User: The target is an XRE-family HTH domain transcriptional regulator from Selenomonadaceae.

Target sequence: MDTIGYYIRTRRQELNMSQVELGEKIGKSSQVISNWERGYTKGVSVEDLKNLARALDVDIKYFFPAIGNAQAKCPPVVDKRLQKIIHIYPQLDEHTKDIIDAVIKVAKRRMK

Starting minibinder: SREVRRLIRIFRRAIRILRKAPASEANALLALGVDLAADLLESVVKGTMGSEEDEKDYKELKKIRKALRKERKKNGSPAIKAFAKALANA

Reply: All structures and effects described here are predicted by a model, and real binding may differ.

User: Is the binder's L36→P mutant predicted to bind more strongly?

Reply: No, it is predicted to bind more weakly. In helix 2, L36 rests against target I88, whereas the mutant has no reliable placement. Proline probably disrupts the helix.

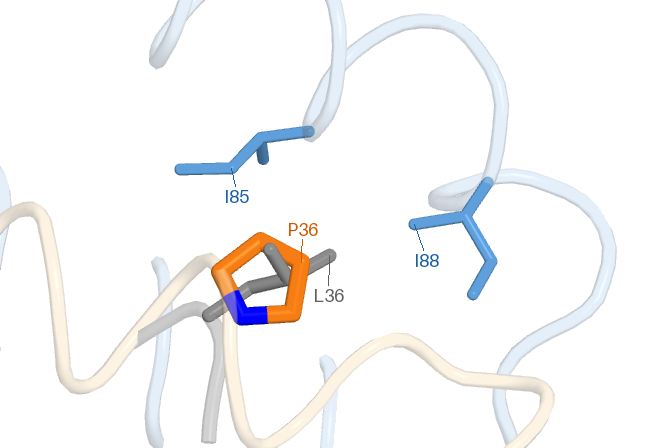
L36→P is overlaid on the starting pose by target I85 and I88, with the old side chain gray, the new orange and target residues blue. Here and below, any dashes link polar atoms that lie close in one sampled model; only those that persist from model to model count as bonds in the text.

User: Is S43→E with V45→D better, worse or the same?

Reply: Worse, the model suggests. On helix 2, S43 hydrogen-bonds to target R81 and V45 grazes target R110. With both acidic, the binding mode is uncertain, and neither substitution can be blamed alone.

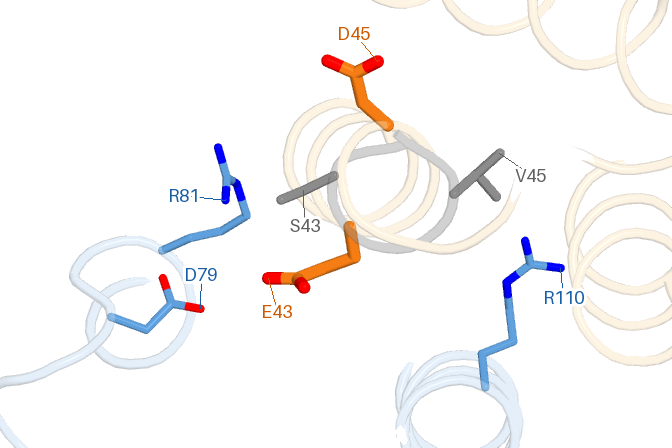
S43→E and V45→D are overlaid on the starting pose near target D79, R81 and R110.

User: Would L29→H with S43→E make a stronger or weaker candidate?

Reply: Weaker, by prediction, with no dependable pose. L29, on helix 2, originally skims target I88, Q91 and L92. Both mutants carrying S43→E fare worse, hinting that the small serine suits target R81.

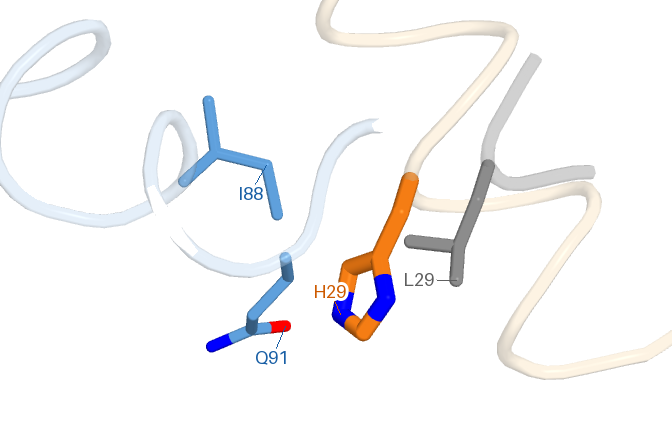
L29→H is shown beside target I88 and Q91.

User: Would E3→D hurt binding?

Reply: No, little effect is expected, so the start remains the current lead. The shorter helix 1 acid stops packing against target R109 but keeps their salt bridge and its contact with target V106.

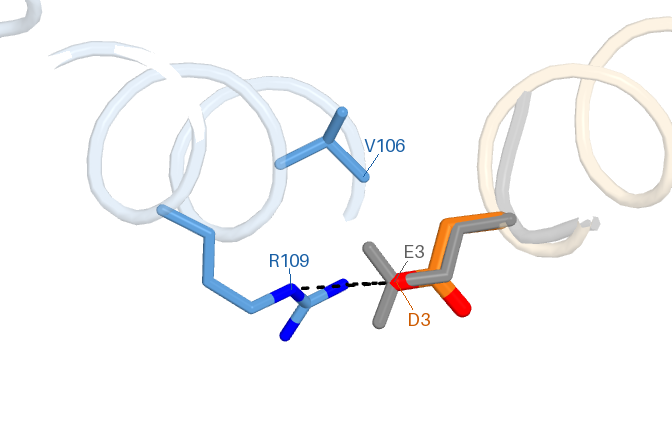
E3→D is shown with target V106 and R109.

User: Rate L40→M with L41→V as positive, negative or null for affinity.

Reply: Negative, in the prediction. These helix 2 leucines both meet target V103, and L40 also meets target I85. The mutant cannot be placed confidently, suggesting that shape matters as well as hydrophobicity.

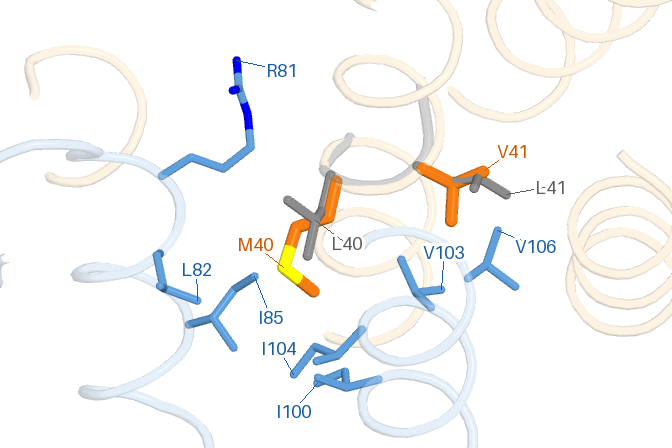
L40→M and L41→V are overlaid on the starting pose near target I85 and V103.

User: Does A37→S with D39→E strengthen predicted binding?

Reply: No, it appears to weaken it. On helix 2, A37 sits against target I100 and D39 forms a salt bridge with target R81. No clear pose emerges for the mutant; a hydroxyl in a nonpolar spot or the longer acid could be responsible.

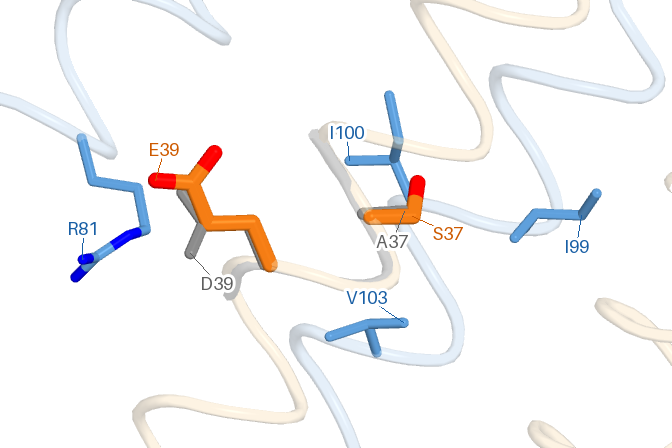
A37→S and D39→E are overlaid on the starting pose near target R81 and I100.

User: How does I10→K with L30→R compare with the current lead?

Reply: Better, as modelled, and it becomes the current lead. On helix 2, L30 only brushes target T96, while R30 packs against target D93 and forms a salt bridge. On helix 1, K10 touches target I99 less than isoleucine does. The new charge pair plausibly drives the gain, though neither substitution appears alone.

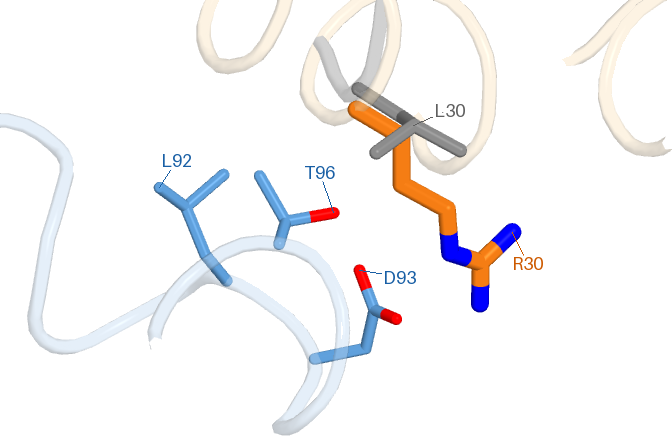
L30→R is shown with target L92, D93 and T96.

User: Is L36→I with L87→I a stronger or weaker candidate?

Reply: Weaker, the model indicates. The binder shifts, and its residue 36 trades target I88 for R81 while keeping K84 and I85. On helix 4, I87 grazes target H87, where leucine has no stable contact. Isoleucine's branching near the backbone may fit less well.

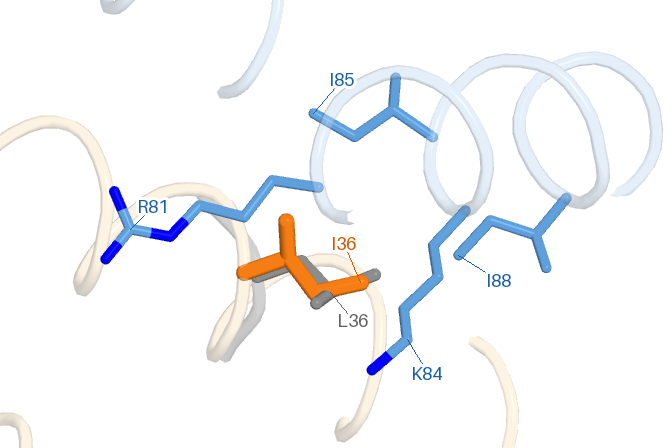
L36→I is shown among target R81, K84, I85 and I88.

User: Would G47→E hurt how the binder sticks?

Reply: No, it is predicted to help greatly, and it joins the current lead. G47, on helix 2, has no consistent partner, but glutamate lies against target P75 and V77, and binder V44 gains target V78. The benefit seems to come from added packing, since no new salt bridge appears.

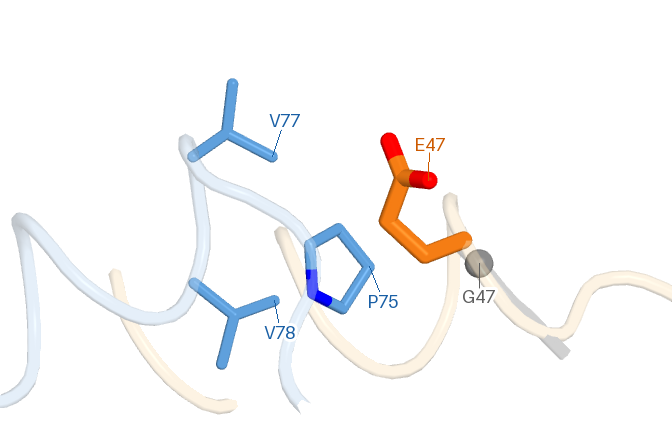
G47→E is shown beside target P75, V77 and V78.

User: Is G33→A with L87→I positive, negative or null?

Reply: Negative for predicted affinity. On helix 2, G33 lightly touches target L92, T96 and I100, and alanine settles against L92. Binder I87 firms up a faint contact with target K84 and adds H87. Despite these and other gains, binder A37 loses target I100, and binder L40 loses target L82 and I85. Perhaps the added methyl prevents close seating, but L87→I may also contribute.

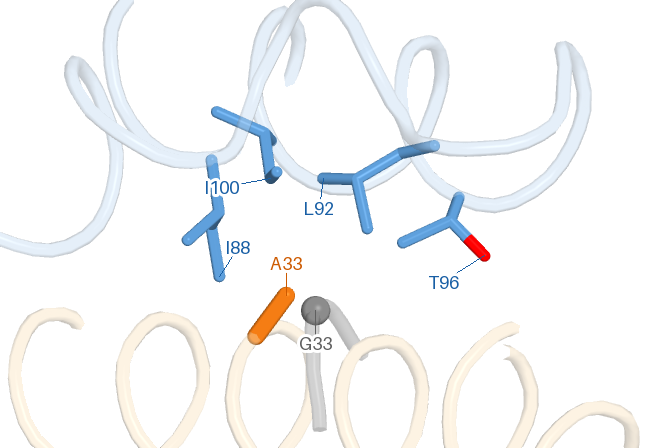
G33→A is shown with target I88, L92, T96 and I100.

User: Is V34→L predicted to bind more strongly?

Reply: No, it looks comparable and is not kept. On helix 2, valine skims target T96, while leucine packs against T96 and I99. Binder V44 loses target V78, possibly offsetting that gain.

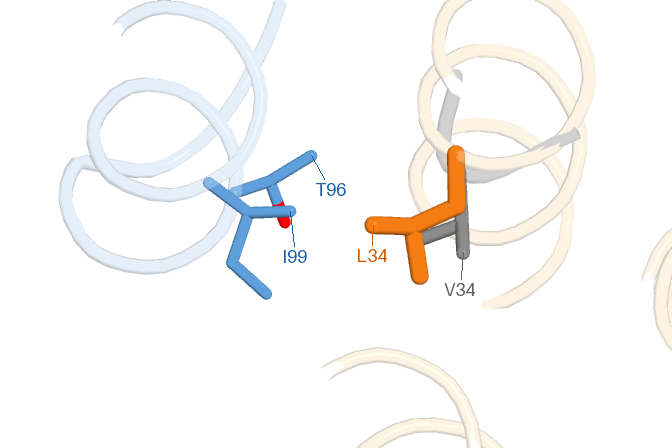
V34→L is shown beside target T96 and I99.

User: Is F11→I with T48→K better, worse or the same?

Reply: Far worse, by prediction. On helix 1, F11 covers target I99 and V103, while isoleucine scarcely reaches I99. On helix 2, lysine forfeits T48's hydrogen bonds to target R110 and brings a like charge toward it. Binder L40 and V44 also lose contacts. Either substitution could be costly.

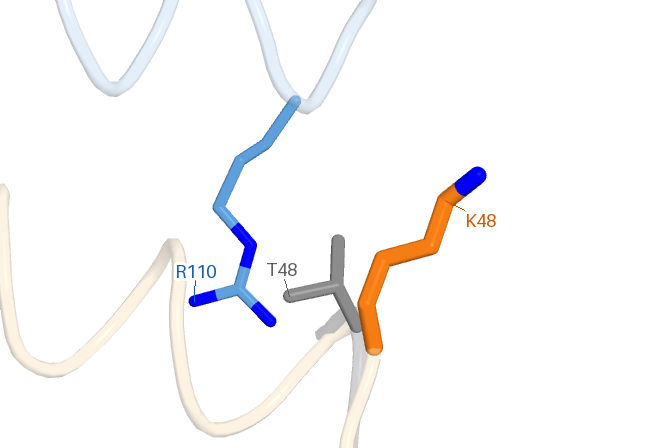
T48→K is shown with target R110.

User: Would L41→R with D54→K be stronger or weaker?

Reply: Much weaker, as computed, with no trustworthy pose. Binder L41 normally meets hydrophobic target V103, and D54, on helix 3, pairs with target R110. Positive charges probably suit neither place.

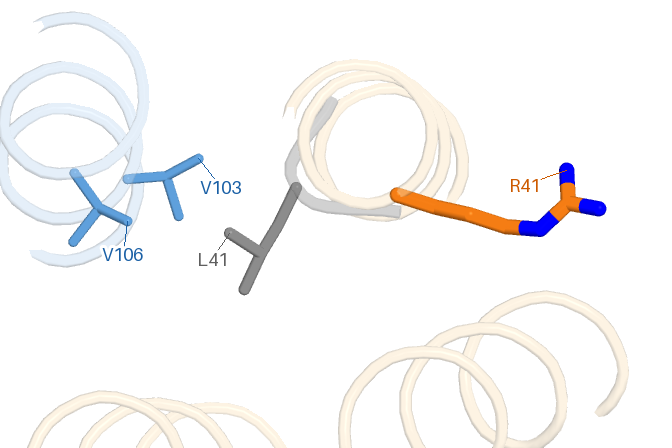
L41→R is overlaid on the current lead's pose near target V103 and V106.

User: Would L40→E hurt binding?

Reply: Yes, it is predicted to hurt badly. Binder L40 nestles among target R81, L82, I85 and V103. Glutamate keeps L82 and V103 but sits near target D79 in a shifted pose. Burying a charge beside another acid is the likely penalty.

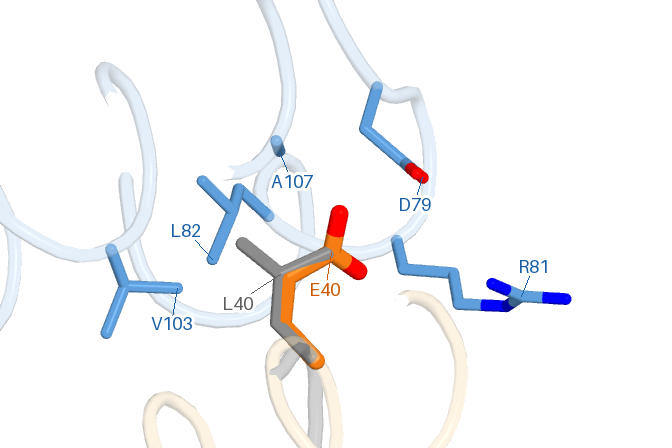
L40→E is shown among target D79, R81, L82 and V103.

User: How would you rate L32→A with E47→R for affinity?

Reply: Strongly negative, in the model. On helix 2, alanine gives up most of L32's contact with target I88. Binder R47 exchanges packing against target P75 and V77 for a salt bridge with D79, but approaches the target's positive R81. Lost packing and repulsion may outweigh the new bridge.

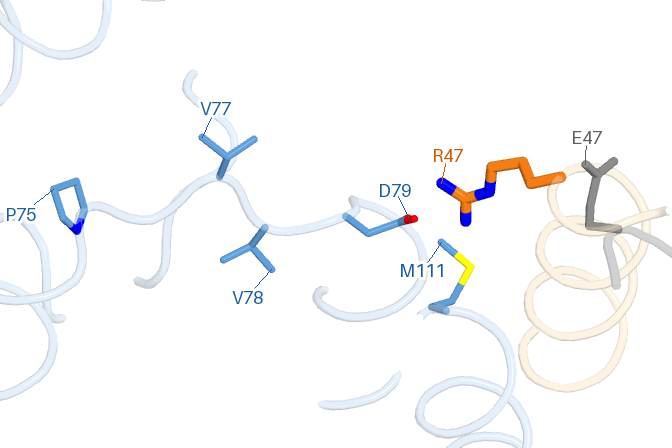
E47→R is shown near target P75, V77 and D79.

User: Is E3→S with V34→L predicted to bind more strongly?

Reply: Yes, stronger binding is expected, and both substitutions are kept. Binder S3 retains target V106 without the R109 salt bridge, and binder L34 meets target T96 and I99. Binder L36, L40 and E47 gain target I85, V78 and M111, respectively, while binder L41, V44 and T48 lose some contact. V34→L alone changes little, so serine or the combination seems responsible, though serine's own contacts do not explain why.

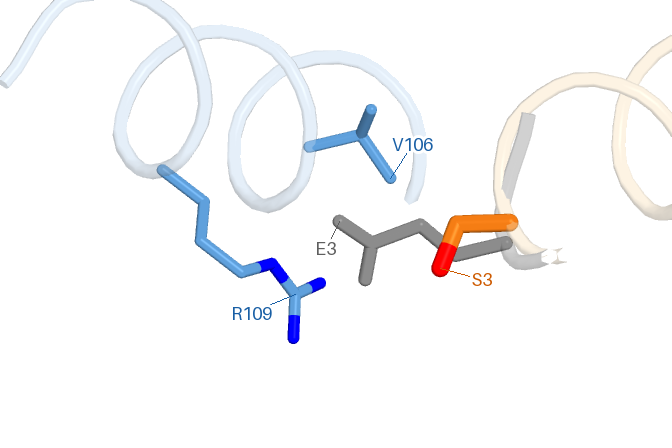
E3→S is shown with target V106 and R109.

User: Which design ranks best overall?

Reply: The one carrying E3→S, I10→K, L30→R, V34→L and G47→E. It has a confidently modelled interface and is predicted to bind far better than the start.

Its sequence: SRSVRRLIRKFRRAIRILRKAPASEANALRALGLDLAADLLESVVKETMGSEEDEKDYKELKKIRKALRKERKKNGSPAIKAFAKALANA

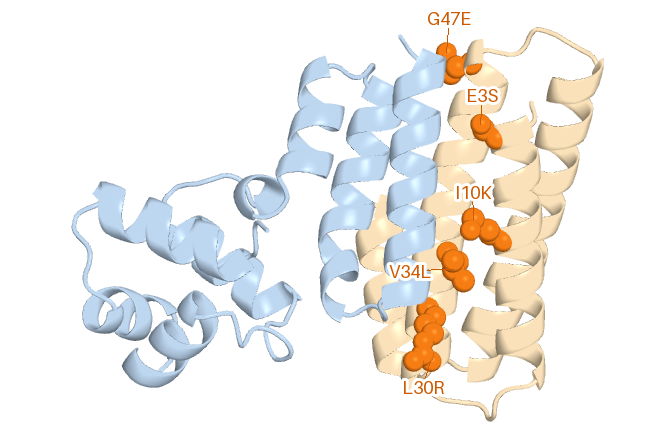
The final complex shows the target in pale blue and the binder in pale orange, with substituted side chains as orange spheres.

User: What does this target want from a binder?

Reply: The predictions favor a hydrophobic face on helix 2, with leucines at 32, 36 and 40 against the target's V78 to I88 stretch and a small A37 against target I100. On helix 1, L7 and aromatic F11 cover the surface around target V103.

Around that core, they favor binder R30 paired with target D93, binder D39 and S43 at target R81, and binder T48 and D54 at target R110. Binder E47, packing against target V77, gives the clearest single gain.

They disfavor proline at binder position 36 and an acid at 40. Judging less surely from paired substitutions, they also disfavor smaller side chains at 11 and 32, glutamate at 43, and positive charges at 41, 47, 48 and 54.